What is a binder being asked to hold here? The target is arsenate reductase, a glutaredoxin-like enzyme that helps reduce arsenate to arsenite. Its sequence is:

Target: MIKIYHNSRCGKSRECLAFLEDSGKEFEVIKYLENVPTLNELKSIIEKLNIKPIELVRQKEKIWIENFKNKTMSEDEIIQAMISSPILIERPIIVNGNKAVIARPLENALTIL

The site is formed mainly by two stretches of helix. One carries the target's E15, F19, D22 and S23; the other carries L106, E107, N108, L110, T111 and I112. K25 and L113 sit in loops. So the surface mixes greasy residues with acids, plus one lysine.

The binder is a small helical protein of 84 residues:

Starting design: QALPFRLAAFLRRGDFSREELEGLLELMRYAVRRYLRRARGGAGYSREEREAMREAMERFRRVNPEAARRMREENPEVERVLRQ

Co-folded model of the target and the binder:
């Protein structure tokens, strides 16, 4: 029941996918830019990652800098920003049951496979 | 099976403390790096990598010598790195 939240234009995401293919584990690929997580799905992922929502945000993205940086935002508002602009979501994310990691670096994936 | 996946299986079978995991994760870092290089036709472990892996194993052995022994017994590639 492994899921990878994948962006094919990201080198580290492609590397992670190839690693999972070689692992022999069954997994589902979620192209989150095309199939955006629901609010509840993203909250569940953040809980499994055991991080603050801001830590999942790609804060160097132009969209973040121009529209959200320097604003006081609640955690729910940060999550909603990622839903509205999914490019903001850090990748790749691996979810396995009640555990999740951001596979940066890739060896983090080994802790939950 | 390649070393990164053998190490993942080893980690799953144990209930390691944070201190134990620090050494294991460092070992896994170098195993993954080599694995990715080999997929591209790259070199084996460098001298610096072998030294770092030996240090990671020593830290792990100090905390859990029995698990360290099992690691070396179960993983010939690790044992080869530790010898040379």

Its first two helices do the work. On helix 1, P4 and F5 cover the target's F19, A8 meets L110, and R12 hydrogen-bonds to the backbone of L113 despite lying near the like-charged K25. On helix 2, M28 meets L110, R29 pairs with E107, V32 and L36 cover L106, and Y35 packs on F19 and hydrogen-bonds to D22.

Everything here, structures and outcomes alike, is computed by a structural model: plausible, but not tested by experiment.

## Positions 8, 28, 35 and 36

What happens if four contact residues change at once, A8F on helix 1 with M28H, Y35F and L36I on helix 2? The design ranks worse, and the starting design remains the working design. Before the change, A8 and M28 both touch the target's L110, Y35 holds F19 and D22, and L36 lies on E15 and L106. Afterwards the model settles on no reliable pose, so the new contacts can't be read. One possible reason is size: phenylalanine is far bulkier than the alanine that fits against L110. The four mutations can't be separated.

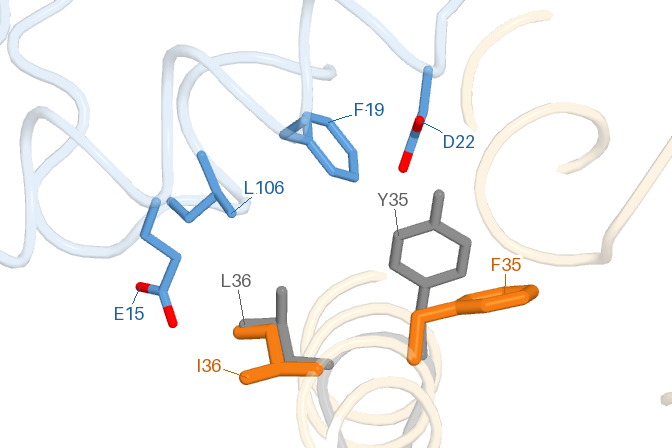
Y35F and L36I, laid onto the earlier design's pose, with the old side chains gray, the new ones orange and the target's E15, F19, D22 and L106 blue. Only one of the repeated predictions is pictured each time, with dashes for its possible hydrogen bonds; the text goes by what most predictions agree on, which may be fewer bonds.

## Positions 11, 12, 35 and 36

Could larger aromatics serve at this surface? Take L11F, R12N, Y35W and L36I together. This design ranks about level with the working design, which is kept. F11 now packs on the target's T111, where L11 only grazes it. W35 keeps F19 and the D22 hydrogen bond and adds A18, while I36 covers E15 and L106 just as L36 does. N12, however, gives up the hydrogen bond to L113's backbone and touches its neighbors only lightly. Perhaps the aromatic gains and the loss at position 12 offset each other.

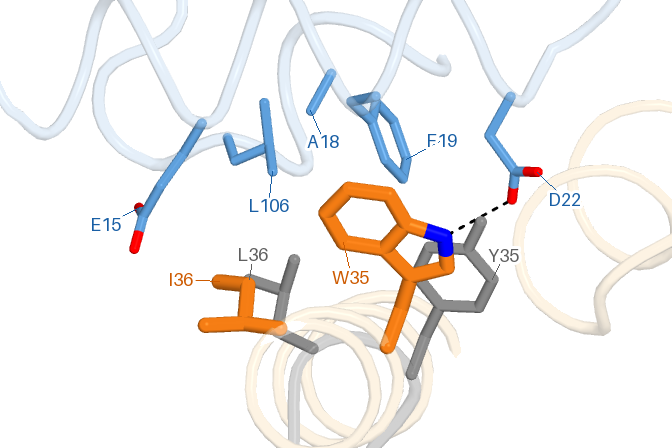
Y35W and L36I beside the target's E15, A18, F19, D22 and L106.

## Positions 25 and 35

Both of these residues sit on helix 2. What if L25W makes one much larger, while Y35M makes the other flexible and greasy? The pair is expected to hurt binding, and the working design stands. L25 merely grazes the target's T111 to begin with, whereas Y35 packs on F19 and D22 and hydrogen-bonds to D22. No dependable pose emerges for the new design. Methionine can't make tyrosine's side-chain hydrogen bond, which may contribute, but W25 could equally be at fault.

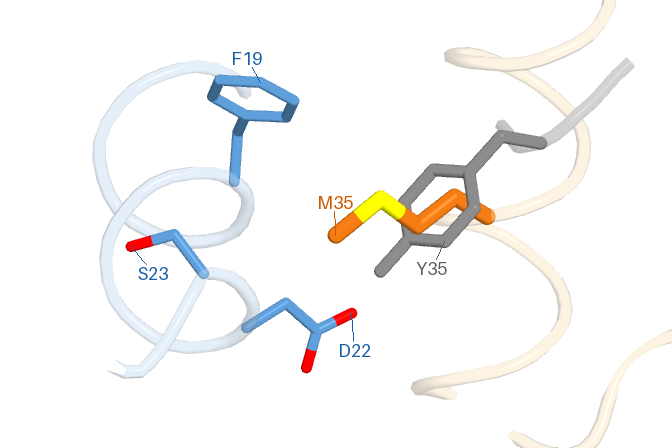
Y35M beside the target's F19, D22 and S23.

## Positions 8, 12, 25 and 28

Now try A8P and R12I on helix 1 with L25A and M28I on helix 2. Does the interface tolerate them? The combination ranks lower than the working design, which is unchanged. It starts with A8 and M28 on the target's L110, R12 bonded to L113's backbone and L25 just reaching T111. The model gives no trustworthy placement afterwards. Proline tends to disrupt a helix, so A8P is a reasonable suspect, though isoleucine also removes R12's hydrogen bond.

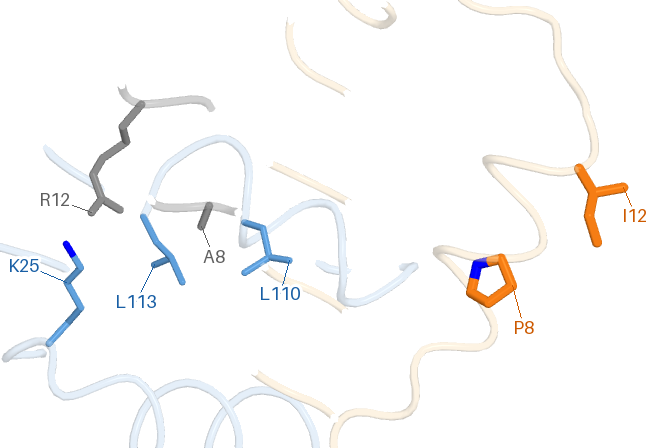
A8P and R12I, laid onto the earlier design's pose, beside the target's K25, L110 and L113.

## Positions 5, 25, 35 and 40

What if more polarity enters the interface, through F5Y, Y35Q and R40H, with L25I alongside? This design is predicted to bind worse, so nothing is carried forward. F5 and Y35 both rest on the target's F19 and D22, and F5 also reaches S23. R40 only brushes E15, and L25 only brushes T111. The new pose is too uncertain to say what replaces these contacts. Glutamine lacks the aromatic ring that Y35 lays on F19, which may matter, but the mutations come as a set.

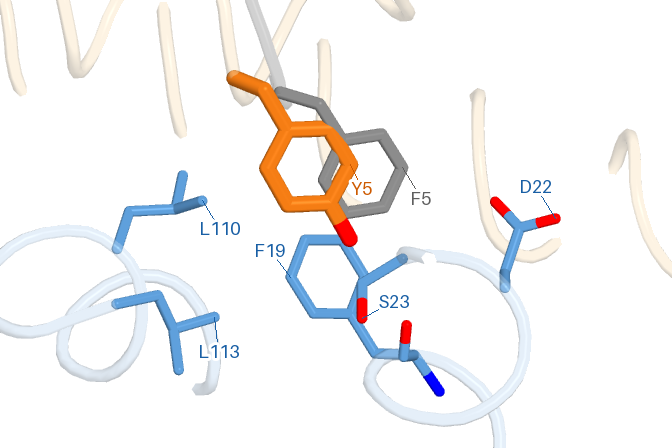
F5Y beside the target's F19, D22, S23, L110 and L113.

## Position 25 alone

Suppose only one residue on helix 2 changes, L25M. Does so modest a swap matter? It is predicted to stabilize the complex by a large margin, and L25M joins the working design. Yet the direct contacts look thin: L25 grazes the target's T111, while M25 grazes E107 and N108. Nearby, the binder's V32 now also packs on L110. Methionine's longer, more flexible chain may let the helix settle better, but the contacts alone don't account for so large an effect.

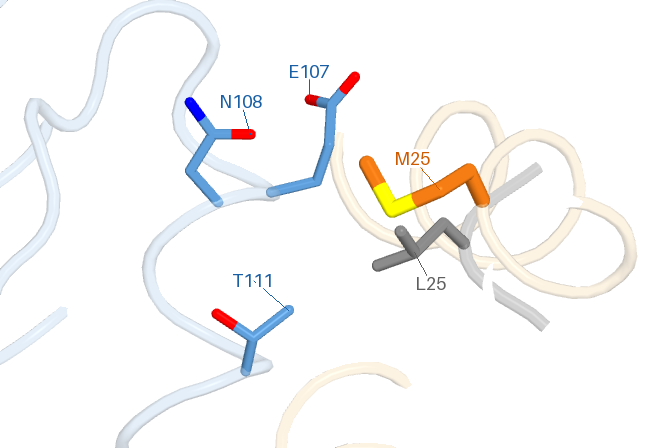
L25M beside the target's E107, N108 and T111.

## Positions 4, 5, 22 and 81

Can the start of helix 1 be rebuilt with P4V and F5M, while E22R and V81Y change residues away from the target? The design ranks far worse, and the working design stays. P4 had been packing on the target's F19 and L110, and F5 on F19, D22 and S23. In the new model the binder adopts a different pose, in which none of the four touches the target steadily. Losing F5's aromatic ring may weaken the hold on F19, though the set doesn't isolate it.

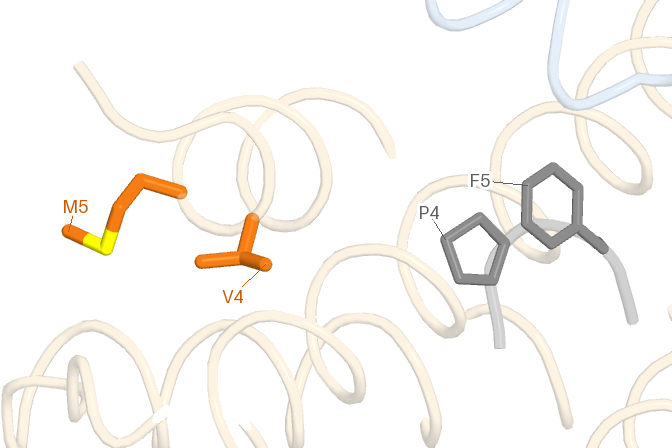
P4V and F5M, with the old binder laid onto the new pose; no target residue is close enough to be drawn.

## Positions 11 and 32

What do L11P on helix 1 and V32F on helix 2 do together? They are predicted to destabilize the complex strongly, so both are dropped. L11 had been packing on the target's L110 and T111, and V32 on L106, E107 and L110. The resulting pose can't be trusted. Two explanations are open: proline may disturb helix 1, or phenylalanine may be too big for the space V32 fills.

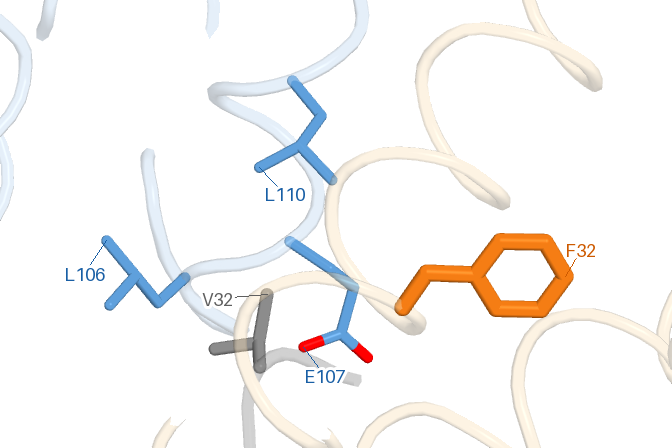
V32F, laid onto the earlier design's pose, beside the target's L106, E107 and L110.

## Positions 7, 11, 32 and 35

Are gentler changes safer? L7V, L11V and V32I each exchange one greasy side chain for a similar one, and Y35F removes a single hydroxyl. Even so, the design ranks far below the working design, which is retained. L7 only grazes the target's L110, but L11, V32 and Y35 all make firm contacts, including Y35's hydrogen bond to D22. With no clear pose to inspect, the likeliest loss to name is that bond, which phenylalanine can't form. The other three may contribute as well.

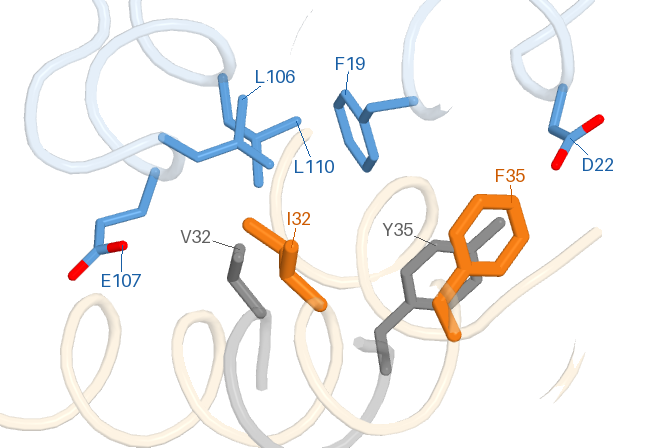
V32I and Y35F beside the target's F19, D22, L106, E107 and L110.

## Positions 23 and 46

Can residues that never touch the target matter? Here G23A lies in helix 2 and S46T in a loop. The design ranks better, and both mutations are carried forward. Neither position has a steady target contact before or after, so the interface doesn't explain the gain. Alanine favors a helix more than glycine does, so a firmer helix 2 is one possibility; the part played by S46T is unknown.

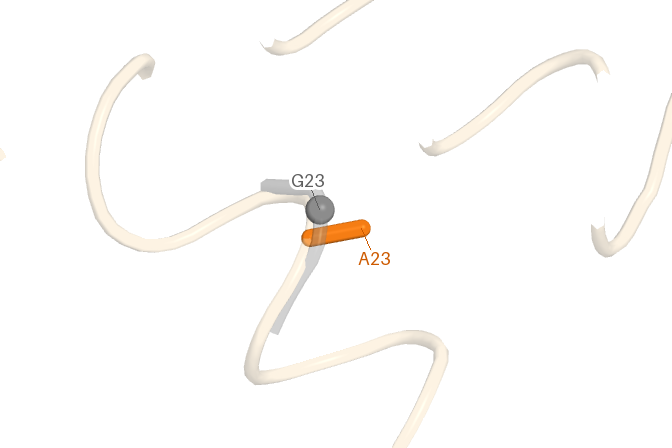
G23A, with no target residue close enough to be drawn.

## Positions 8, 11, 21 and 43

What follows from A8G and L11Y on helix 1, L21K on helix 2 and A43G in a loop? Together they are expected to help, and all four enter the working design. G8 now barely meets the target's L110, and Y11 packs on T111 but no longer on L110. Around them, F5 gains L110, while R12 gains T111 and a hydrogen bond to L110's backbone. P4 and V32 let go of L110. Perhaps the smaller G8 makes room for these shifts, but K21 and G43 touch nothing, and no single mutation can claim the gain.

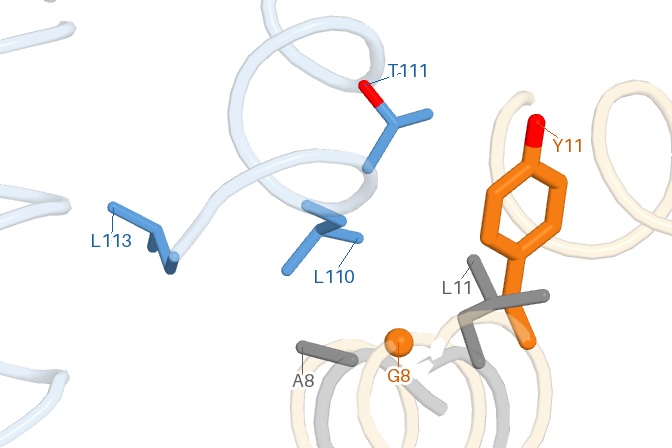
A8G and L11Y beside the target's L110, T111 and L113.

## Positions 5, 11, 29 and 32

How much change can the contact face take? Try F5E and Y11L on helix 1, with R29P and V32I on helix 2. The prediction is a far worse binder, and the working design holds. F5 had covered the target's F19, D22, S23 and L110, Y11 had packed on T111, and R29 and V32 had both met E107. No reliable pose remains. E5 would put a negative charge near D22 where a greasy ring had been, a plausible source of trouble, as is a proline within helix 2.

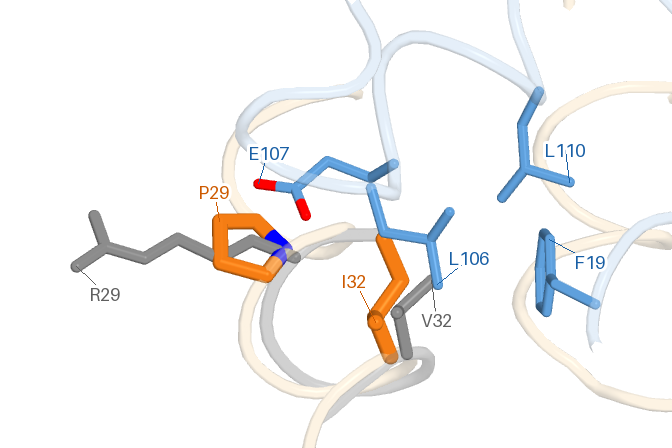
R29P and V32I, laid onto the earlier design's pose, beside the target's F19, L106, E107 and L110.

## Positions 5, 12, 25 and 36

What if the contacts are redrawn with F5Y, R12E, M25F and L36M? This time the pose is clear, and the design still ranks worse, so the working design carries on. Y5 keeps the target's F19, D22 and S23 and adds a hydrogen bond to F19's backbone, but loses L110. E12 forms a salt bridge with K99, yet gives up I112, L113 and the bond to L110's backbone. F25 and M36 both gain contacts. The added contacts may not repay what R12 and F5 lose.

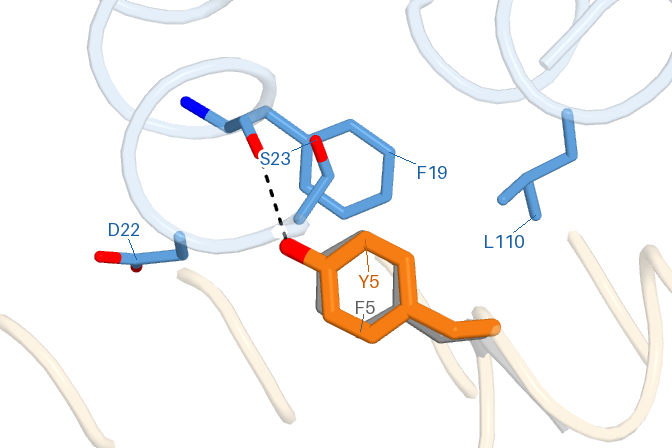
F5Y beside the target's F19, D22, S23 and L110.

## Positions 5 and 25

Next, two side chains are trimmed or reshaped: F5A on helix 1 and M25I on helix 2. What is the cost? The pair ranks far worse and isn't kept. A5 has no steady contact, where F5 had covered the target's F19, D22, S23 and L110. I25 still packs on T111 but leaves E107. Alanine is probably too small to fill the space of a phenylalanine, though M25I may share the blame.

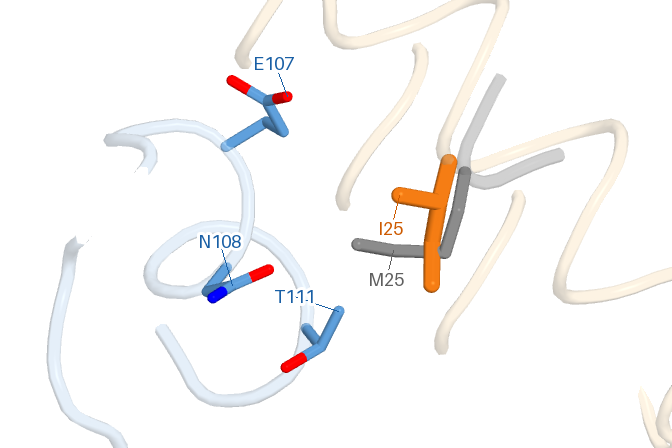
M25I beside the target's E107, N108 and T111.

## Position 35 alone

What is one hydroxyl worth? Y35F, by itself, answers that most directly. The design ranks worse, and Y35 stays. F35 still packs on the target's F19 and D22, but the hydrogen bond to D22 is gone. Elsewhere V32 gains F19 and L110, while P4 trades F19 for L110 and F5 lets go of D22. Since the ring keeps its place, the missing polar contact with an acid is the simplest explanation.

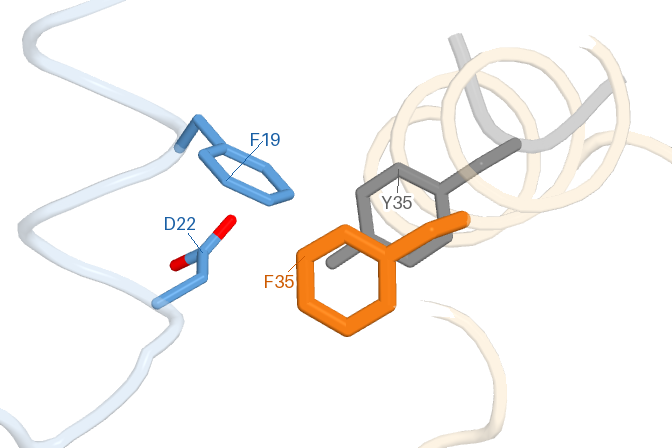
Y35F beside the target's F19 and D22.

## Positions 11 and 29

Does it matter which positive charge faces the target's E107, and whether position 11 is large? The test is Y11A with R29K. It is predicted to bind worse, and the working design is left alone. K29 packs on E107 just as R29 does, whereas A11 loses the contact that Y11 makes with T111. That points toward the smaller side chain at position 11, without clearing R29K.

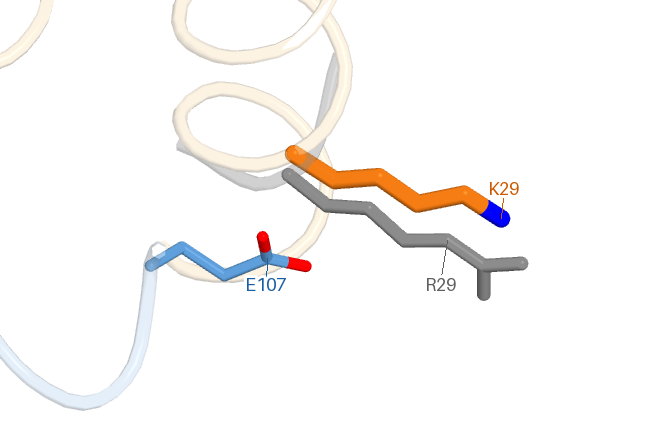
R29K beside the target's E107.

## Positions 25, 35, 36 and 40

Finally, can helix 2 accept M25Q, Y35M, L36H and R40N together? The design ranks far worse, and none of them is adopted. Q25 keeps the target's T111 but not E107. M35 stays on F19 but loses D22 altogether, hydrogen bond included. H36 keeps E15 but leaves L106, and P4 loses F19. R40 and N40 make no steady contact. Polar side chains at 25 and 36 may suit the greasy parts of this surface poorly, but the losses arrive together.

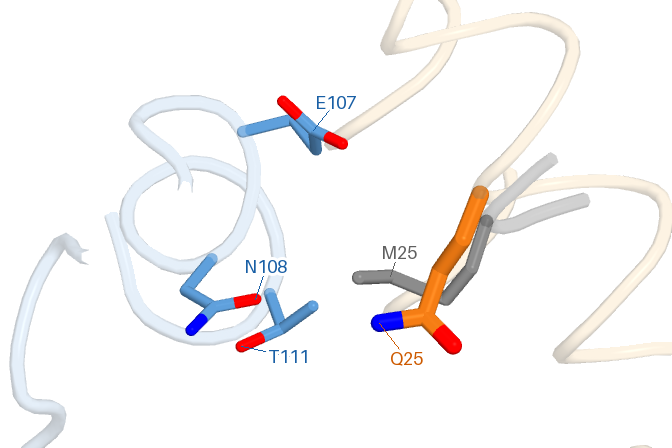
M25Q beside the target's E107, N108 and T111.

## What this target wants

The best design overall is therefore the working design, which carries A8G, L11Y, L21K, G23A, L25M, A43G and S46T. It ranks far better than the starting design.

Final design: QALPFRLGAFYRRGDFSREEKEALMELMRYAVRRYLRRARGGGGYTREEREAMREAMERFRRVNPEAARRMREENPEVERVLRQ

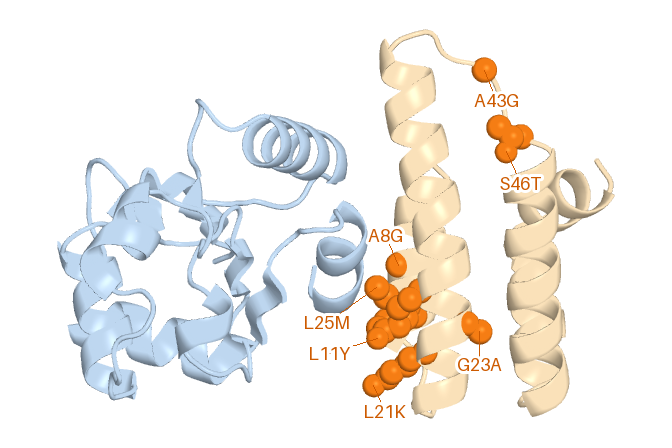
The whole final complex, with the target pale blue, the binder pale orange and the side chains that differ from the start shown as orange spheres.

What do the predictions favor? The clearest lessons come from the single mutations. Position 35 wants a tyrosine, whose ring lies on the target's F19 and whose hydroxyl suits D22; tryptophan, tried only in company, keeps both contacts and holds level. Position 25 favors methionine over leucine, though the contacts don't say why.

The rest is less certain, because the mutations came in groups. Position 5 seems to want phenylalanine against F19 and L110: tyrosine, methionine, alanine and glutamate all appear only in designs that rank worse. Position 11 suits an aromatic ring over T111, and position 32 a compact valine beside L106. Position 36 wants a greasy side chain, with leucine the safe choice and isoleucine able to make the same contacts. At position 12, arginine reaches backbone that asparagine and glutamate don't, though the asparagine design holds level. At position 29, a positive charge suits E107.

What is best avoided? Prolines inside the two contact helices, a negative charge at position 5, and large changes to several contact residues at once. Positions away from the target still deserve attention, since G23A with S46T is predicted to help without touching it.